# Shaping a nanobody against a UBP-type domain

This site on a UBP-type domain-containing protein poses a mixed chemical problem. It consists mostly of loops, in which charged side chains and exposed backbone lie beside aromatic rings and prolines. A binder must cover the nonpolar surfaces while supplying partners for the polar groups that it takes away from water.

Target sequence: MTSDTGIDPTVPPSGTGCVECDAADGWWFHLRRCASCGHVGCCDSSPGQHATGHYRSTGHPVVQSFEPGEEWYWDYATSEVRESGPELAPPGSHPADQPSPGPAGRVPADWASTLHR

Starting nanobody (VHH) sequence: QVQLQESGGGLVQPGGSLRLSCAASGFTLSRHDNYWVRQAPEKGLEWVSTIRGATGSTYYKDSVKGRFTVSRDNAKNTLYLQMNSLKPEDAAQYYCATLIDSGPGPIYYRGQGTQVTVSS

Here is the predicted structure of the unmutated complex.
């Protein structure tokens, strides 16, 4: 299949957590999976915003939600949500027992005070 | 227009119980992560409980485990917090909150809160 701007459905995710957060003992609210290379990064409400950072450094424009039960895509280049797309290589999400924010053991006790509109 | 409205707060004696409600409108509660958070005077906002939208998995702050139960009624689009064995340190303004995820990151929504007072 010709990549129609950054989707390769054969590439599995890099793991079950944000790559950069795992390396730095960081934490996240939600995760995104790069549809091109499988990089798993934290969302823009997370301290590290690593999914957006990955887009900026690689130009890979499309991510899929990596949250259980969610299949929608975000396209950074067009700023559009896509409600559907090809099925990507498993797993489709992080484990269902991972909390949000997560992962267990790295979330600061005062994380709720960081939430703003 | 997303709205969250808490109710059910009040004055209770130590050891008593209250059930808080959070009526949601403008979105489907069970599709998103929902939280109870609280704020006591001169303190920061403190997480109390989570129920995950997709899985229904529940999580609690250690100090409330076994005493508080988060739940939801999808037909009424309403989140609940059953609070038993209340202690003076549980007194706070309680808020429900939701992370609505639809792009590069979720948007945070929180209600106006309901007051819980615990006094002997």
């Amino acid at each position: 299949m010709t990549s129609d701007t950054g989707i390769d459905p054969t590439v599995p995710p890099s793991g079950t957590g944000c790559v950069e957060c795992d390396a730095a003992d960081g934490w996240w609210f939600h995760l995104r999976r790069c549809a091109s290379c499988g990089h798993v990064g934290c969302c823009d409400s997370s301290p590290g915003q690593h999914a957006t950072g990955h887009y900026r450094s690689t130009g890979h424009p499309v991510v899929q939600s990596f949250e259980p039960g969610e299949e929608w895509y975000w396209d950074y280049a067009t700023s559009e949500v896509r409600e559907s797309g090809p099925e990507l290589a498993p797993p489709g999400s992080h484990p269902a027992d991972q909390p949000s924010p997560g992962p267990a053991g790295r979330v600061p006790a005062d994380w709720a005070s960081t939430l703003h509109r | 227009q997303v709205q969250l409205q808490e109710s059910g707060g009040g004055l209770v004696q130590p050891g008593g119980s209250l059930r808080l409600s959070c009526a949601a409108s403008g979105f489907t509660l069970s599709r998103h992560d929902n939280y109870w958070v609280r704020q006591a005077p001169e303190k920061g906002l403190e997480w109390v409980s989570t129920i995950r939208g997709a899985t229904g998995s529940t999580y609690y702050k250690d100090s409330v485990k076994g005493r508080f139960t988060v739940s939801r009624d999808n037909a009424k689009n309403t989140l609940y917090l059953q609070m038993n064995s209340l202690k003076p340190e549980d007194a706070a303004q309680y808020y429900c909150a939701t992370l609505i995820d639809s792009g590069p990151g979720p948007i945070y929504y929180r209600g106006q809160g309901t007051q819980v007072t615990v006094s002997s």

All structures and binding outcomes here come from computation, and none from measurement. Residues are numbered sequentially along each chain, without an antibody numbering scheme. Mutations are always in the binder, and each trial is compared with the reference, the best design so far.

## Trial 1: p.Ala54Arg/p.Leu99Met

Ala54 in CDR2 grazes target Pro68 and Gly69, while Leu99 in CDR3 rests on target Phe29. The mutations are predicted to stabilize the complex, and both enter the reference. Arg54 lies against target Gly69, and Met99 keeps the Phe29 contact. Longer reach or more adaptable packing may help, but their contributions cannot be separated.

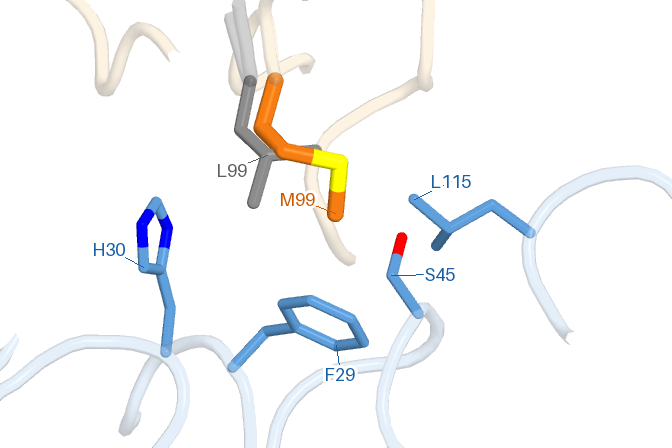
p.Leu99Met beside target Phe29, His30, Ser45 and Leu115, with the old side chain gray, the new one orange and target residues blue. In every panel, a dashed line is a polar contact in that particular model; the discussion ignores those that don't recur across predictions.

## Trial 2: p.Asp33Thr/p.Arg52Thr

Asp33 in CDR1 hydrogen-bonds to target His30 and Ser100. Arg52 in CDR2 forms a salt bridge with target Glu67, bonds to the Gln98 backbone and touches Ser100. The variant is predicted to bind far more weakly. No reliable pose emerges, plausibly because short, neutral threonines cannot sustain this polar network.

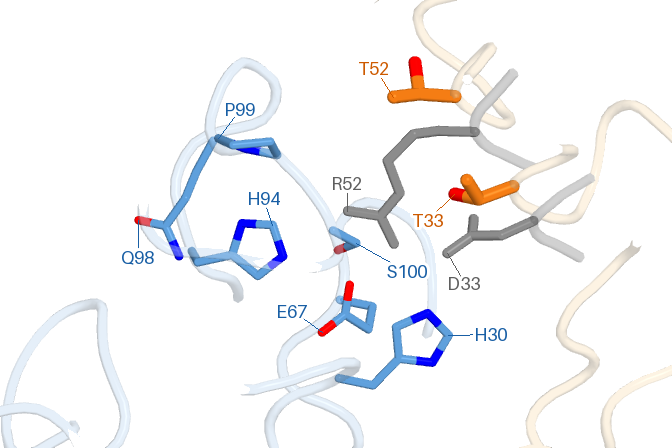
p.Asp33Thr/p.Arg52Thr near target His30, Glu67, Gln98 and Ser100.

## Trial 3: p.Pro106His

Pro106 in CDR3 sits against target His30, Cys43 and Ser45. Predicted binding is essentially unchanged, so proline stays. Histidine reaches target Phe29 and adds hydrogen bonds to His30 and Ser45, but leaves Cys43. Other binder residues lose contacts with target Ser100, so gains and losses may cancel.

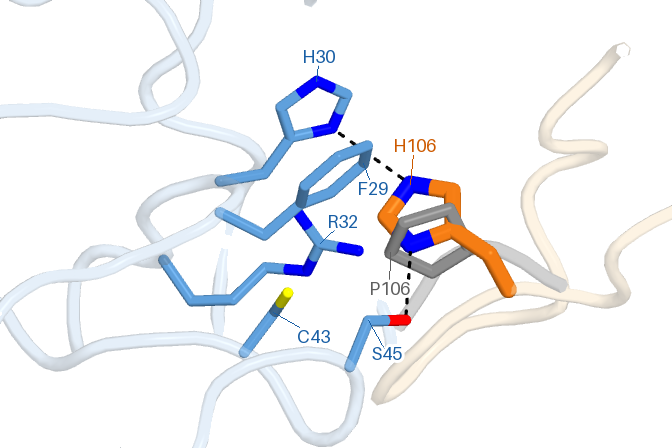
p.Pro106His near target Phe29, His30, Cys43 and Ser45.

## Trial 4: p.Thr55Gly/p.Ser57Pro

In CDR2, Thr55 touches target Pro68, and Ser57 brushes target Ala96. The modelled interface improves, and both mutations are carried forward. Neither new residue makes much contact, but binder Arg52 now meets target Pro99, binder Arg54 meets target Glu70, and framework Leu45 gains a backbone hydrogen bond with target Ser113. Flexible glycine and rigid proline may favor a loop shape that positions their neighbors better.

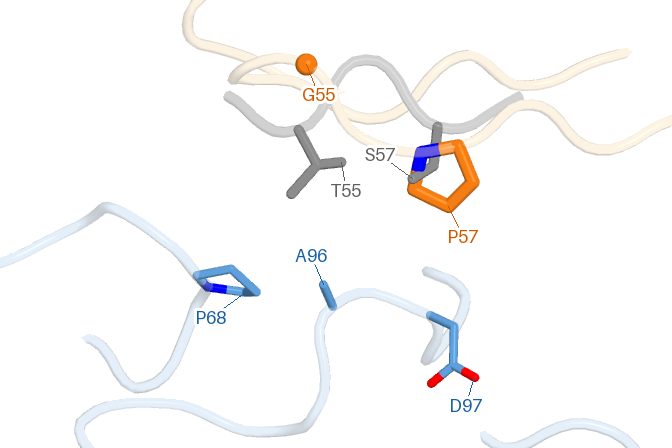
p.Thr55Gly/p.Ser57Pro near target Pro68, Ala96 and Asp97.

## Trial 5: p.Asp101Glu/p.Ser102Val

Asp101 in CDR3 pairs with target Arg32, hydrogen-bonds to His30 and touches Trp72, close to the like-charged Glu70. Binder Ser102 skims target Trp74 and Val81. These mutations are predicted to destabilize the complex greatly. Local contacts persist and do little to explain this, although losses at binder Tyr35, Leu45 and Arg52 suggest a shifted fit.

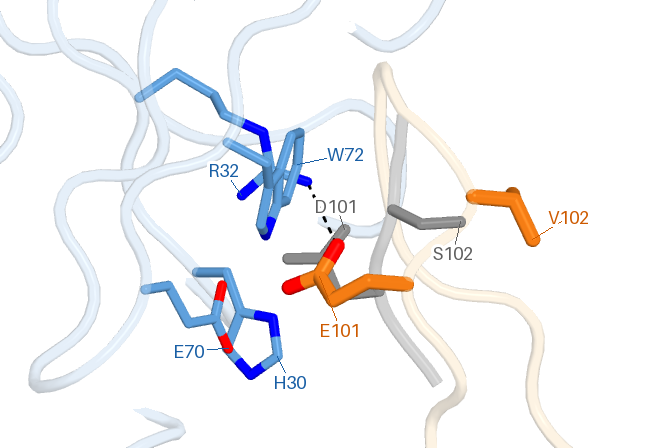
p.Asp101Glu/p.Ser102Val near target His30, Arg32, Glu70 and Trp72.

## Trial 6: p.Arg52Leu/p.Tyr59Met

Arg52 links target Glu67 with the Gln98–Ser100 stretch. Its CDR2 neighbor Tyr59 bonds to the target's Asp97 backbone and covers Pro99. The modelled interface deteriorates sharply. Leu52 touches target Asp97 and Met59 touches Pro99, but their predecessors' polar bonds vanish, as do those of binder Asp33. Nonpolar contact seems a poor substitute.

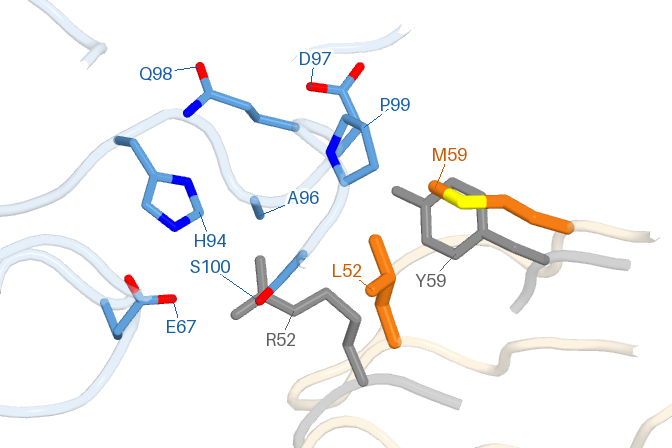
p.Arg52Leu/p.Tyr59Met near target Glu67, Asp97, Gln98 and Pro99.

## Trial 7: p.Arg52Pro/p.Gly105Ala

Arg52 holds target Glu67, while Gly105 in CDR3 lightly touches target Arg32 and Cys43–Ser45. Much weaker binding is predicted. Ala105 settles against target Asp44 and Ser45, but Pro52 has no lasting contact, and binder Asp33 loses its hydrogen bonds. Losing arginine probably matters, and proline may also distort CDR2.

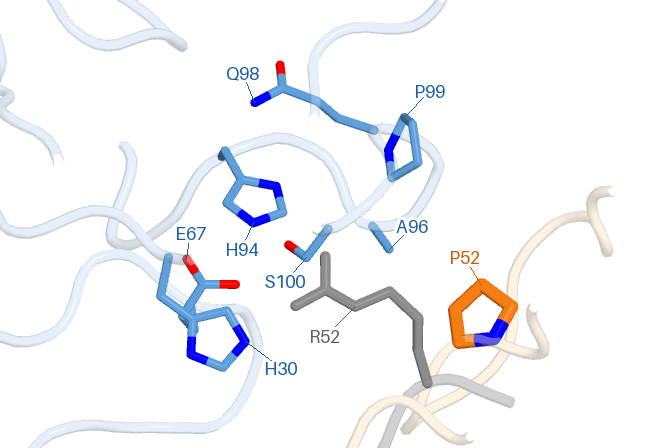
p.Arg52Pro near target Glu67, Gln98, Pro99 and Ser100.

## Trial 8: p.Asp101Ser

Asp101 engages target His30, Arg32 and Trp72. This single mutation is predicted to destabilize the complex severely, and the binder cannot be placed with confidence. Serine lacks the charge to pair with target Arg32, which likely outweighs any relief of repulsion from Glu70.

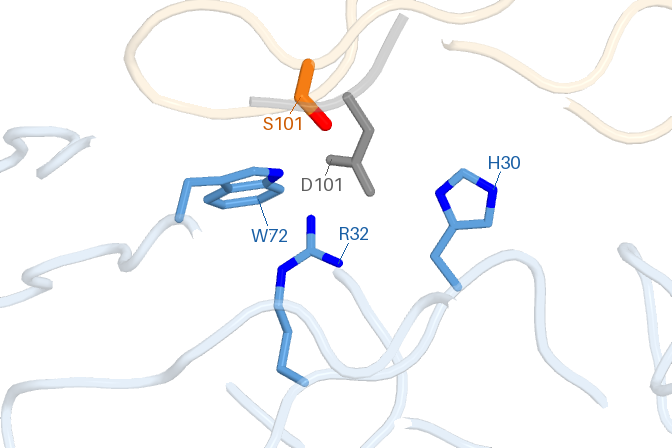
p.Asp101Ser, overlaid on the reference pose, near target His30, Arg32 and Trp72.

## Trial 9: p.Arg52Ser/p.Tyr59Thr

Arg52 and Tyr59 bond to the target backbone at Gln98 and Asp97, respectively. The variant is predicted to bind much more weakly. Neither replacement keeps a steady contact. Both can form hydrogen bonds, but they appear too short to span the gap.

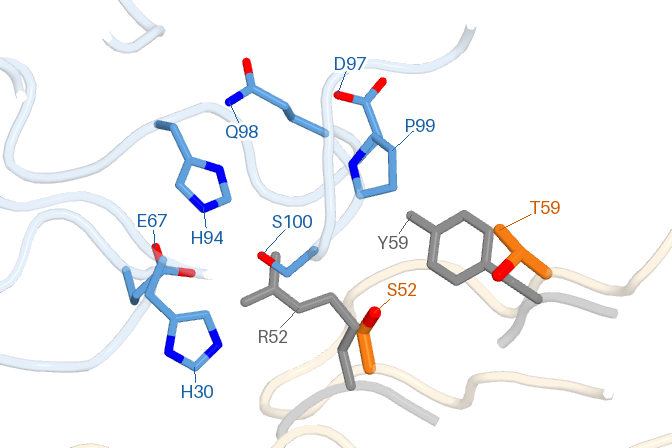
p.Arg52Ser/p.Tyr59Thr near target Glu67, Asp97, Gln98 and Pro99.

## Trial 10: p.Pro106Leu

Pro106 contacts target His30, Cys43 and Ser45, with a backbone hydrogen bond to the last. Tighter binding is predicted, and leucine joins the reference. It preserves these contacts and adds target Phe29, while the binder's Gly105 backbone gains a bond to target Arg32. Leucine probably fills this patch better, reaching Phe29 without giving up Cys43 as histidine does.

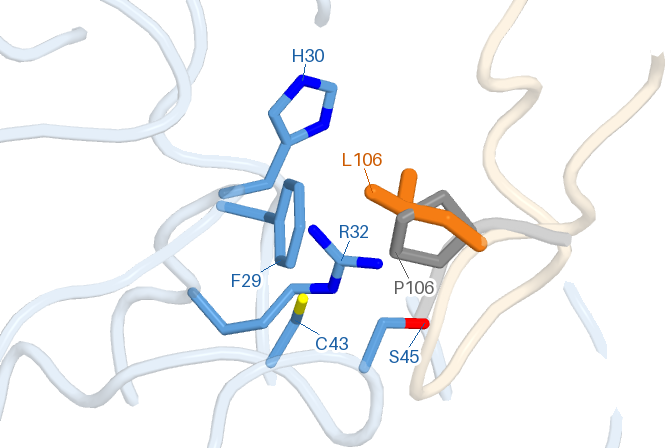
p.Pro106Leu near target Phe29, His30, Arg32, Cys43 and Ser45.

## Trial 11: p.Arg52Glu/p.Gly105His

Arg52 pairs with target Glu67, and the Gly105 backbone bonds to target Arg32. The modelled interface deteriorates greatly. Both interactions disappear, leaving Glu52 bonded to the target's Ser100 backbone and His105 against target Asp44. Charge reversal near Glu67 is a likely cost, though added bulk in CDR3 may contribute.

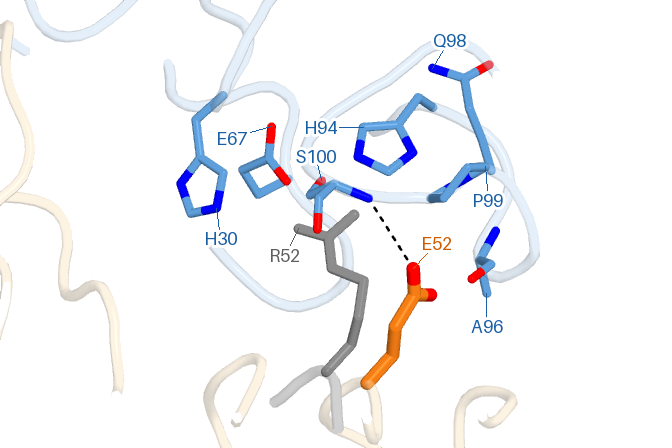
p.Arg52Glu near target Glu67, Gln98 and Ser100.

## Trial 12: p.Arg52Ser/p.Leu106Ser

Arg52 engages target Glu67, Gln98 and Pro99, while Leu106 covers the patch around target Phe29. Together the mutations are predicted to destabilize the complex strongly. Ser52 finds no stable partner, and Ser106 bonds to target His30 but loses leucine's packing. Either loss could account for the result.

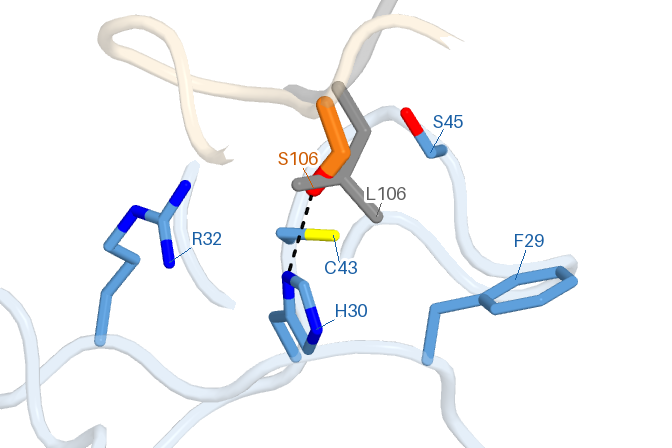
p.Leu106Ser near target Phe29, His30, Cys43 and Ser45.

## Trial 13: p.Leu106Phe/p.Tyr108Ser

Leu106 touches target Phe29, His30, Cys43 and Ser45. Further along CDR3, Tyr108 leans on target Leu115 and His116. Binding is predicted to be far weaker. Phe106 keeps the same partners, while Ser108 touches target Leu115 and bonds to the His116 backbone. Binder Tyr35, Arg52 and Gly105 lose contacts. Crowding at 106 or the missing ring at 108 may be responsible.

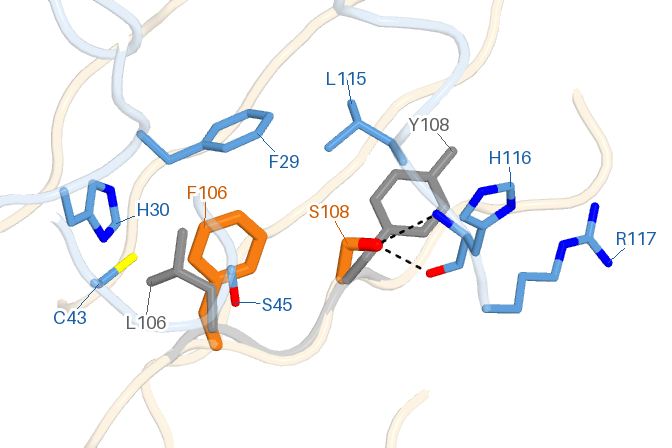
p.Leu106Phe/p.Tyr108Ser near target Phe29, His30, Leu115 and His116.

## Trial 14: p.Leu106Ile/p.Tyr108His

Leu106 occupies the target's Phe29 patch, and Tyr108 meets target Leu115 and His116. The modelled interface deteriorates severely. Ile106 retains leucine's partners, whereas His108 keeps only target Leu115. Different branching or a smaller, more polar ring might matter, but the contacts hardly explain so large an effect.

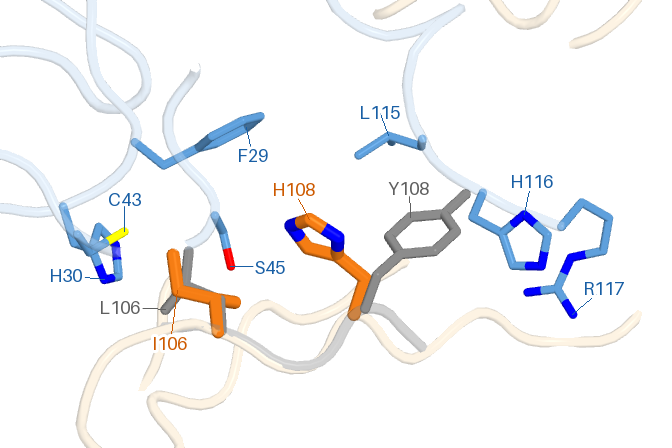
p.Leu106Ile/p.Tyr108His near target Phe29, His30, Leu115 and His116.

## Trial 15: p.Asp33Asn

In the current reference, Asp33 hydrogen-bonds to target His30. The amide variant is predicted to bind much more weakly. That bond survives, although binder Tyr35 and Arg52 lose packing against target Ser100 and Pro99. Because the two side chains are similar in size, the carboxylate itself probably matters.

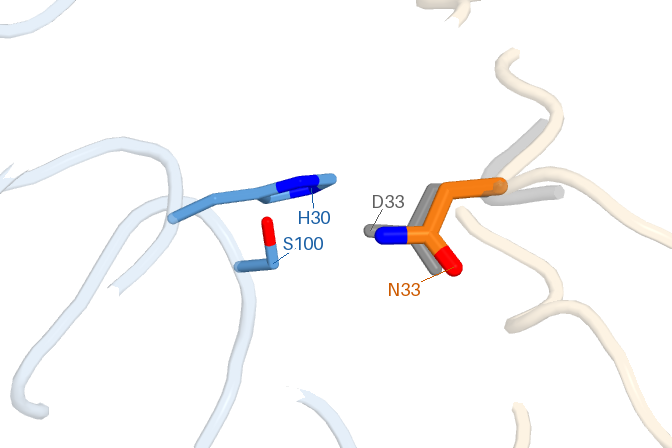
p.Asp33Asn near target His30 and Ser100.

## Trial 16: p.Tyr108Phe

Tyr108 rests against target Leu115 and His116. The modelled interface holds about level, and the reference keeps tyrosine. Phe108 touches target Leu115 and Arg117, and binder Arg110 also meets Arg117. The hydroxyl appears dispensable when the ring remains.

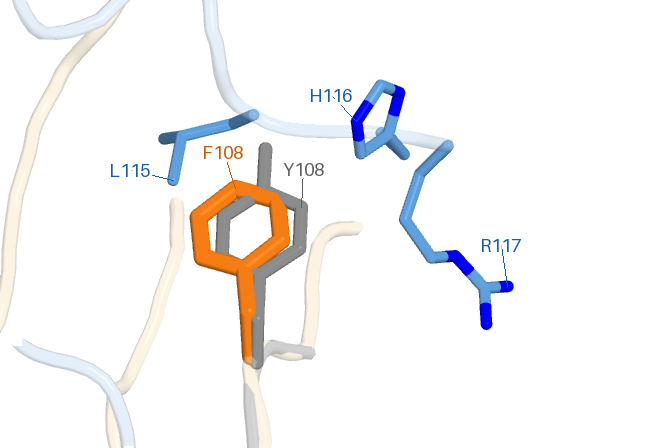
p.Tyr108Phe near target Leu115, His116 and Arg117.

## Trial 17: p.Arg52Leu/p.Gly103Ser

Arg52 forms its salt bridge with target Glu67, while the backbone of Gly103 in CDR3 bonds to target Arg32. A large destabilization is predicted, with no dependable pose. Leucine cannot form the salt bridge, and serine may additionally strain CDR3.

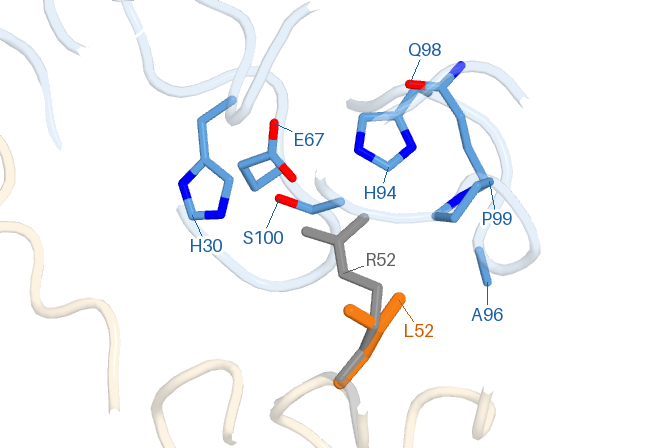
p.Arg52Leu, overlaid on the reference pose, near target Glu67, Gln98 and Pro99.

## Trial 18: p.Arg52Trp/p.Tyr59Leu

Arg52 and Tyr59 both touch target Pro99 and bond to the backbone just before it. This variant is predicted to bind far more weakly. Trp52 spreads over target Asp97–Pro99, while Leu59 only grazes Pro99. A broad aromatic surface apparently fails to repay the lost salt bridge and hydrogen bonds.

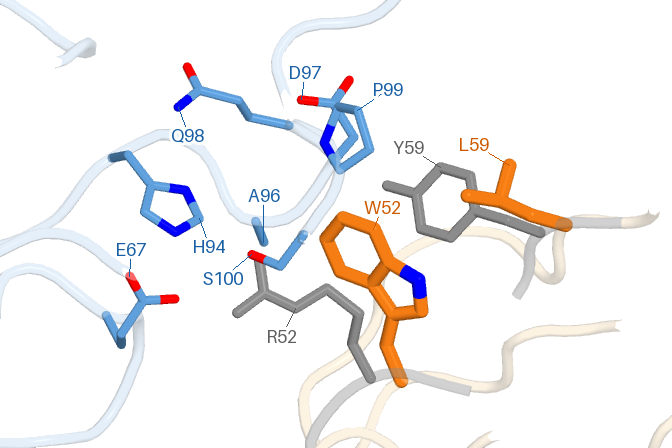
p.Arg52Trp/p.Tyr59Leu near target Glu67, Asp97, Gln98 and Pro99.

## Trial 19: p.Gly103Glu

Gly103 contacts target Arg32 through its backbone. The mutation is predicted to destabilize the complex greatly. Without a trustworthy pose, the reason is tentative: glutamate may not fit, or the loop may need backbone angles that favor glycine.

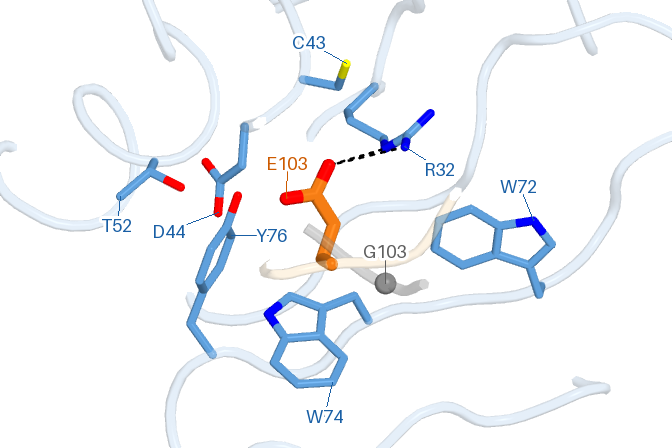
p.Gly103Glu near target Arg32, Asp44, Trp72 and Trp74.

## The resulting design

The best design is that of trial 10, p.Ala54Arg/p.Thr55Gly/p.Ser57Pro/p.Leu99Met/p.Pro106Leu. It is predicted to bind far more tightly than the starting nanobody. Its confidently modelled interface includes a salt bridge from binder Arg54 to target Glu70.

Final sequence: QVQLQESGGGLVQPGGSLRLSCAASGFTLSRHDNYWVRQAPEKGLEWVSTIRGRGGPTYYKDSVKGRFTVSRDNAKNTLYLQMNSLKPEDAAQYYCATMIDSGPGLIYYRGQGTQVTVSS

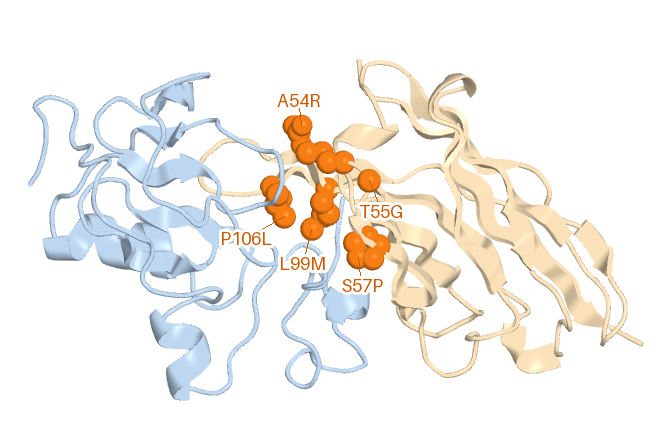
The final complex, with the target pale blue, the binder pale orange and side chains that differ from the start as orange spheres.

## What this target wants

The predictions favor aspartate at binder position 33, facing target His30, and at 101, facing target His30 and Arg32. They also favor glycine at 103 and leucine at 106, which covers the target's Phe29 patch. Single mutations support each preference. At 108, tyrosine and phenylalanine serve about equally beside target Leu115.

In CDR2, the predictions favor long side chains with polar ends: Arg52 for target Glu67 and the Gln98 backbone, and Tyr59 for the target's Asp97 backbone. Every replacement fares much worse, although always alongside another mutation. Binder Arg54 with Met99, and Gly55 with Pro57, are likewise supported only as pairs. Binder Tyr35, Leu45, Trp47 and Pro104 also line the interface but remain untested.

The modelled results argue against removing the charges at 33, 52 and 101, trading CDR2's polar bonds for hydrophobic bulk, or adding a side chain at 103. They also counsel caution with conservative mutations, which can keep their local contacts and still greatly weaken predicted binding.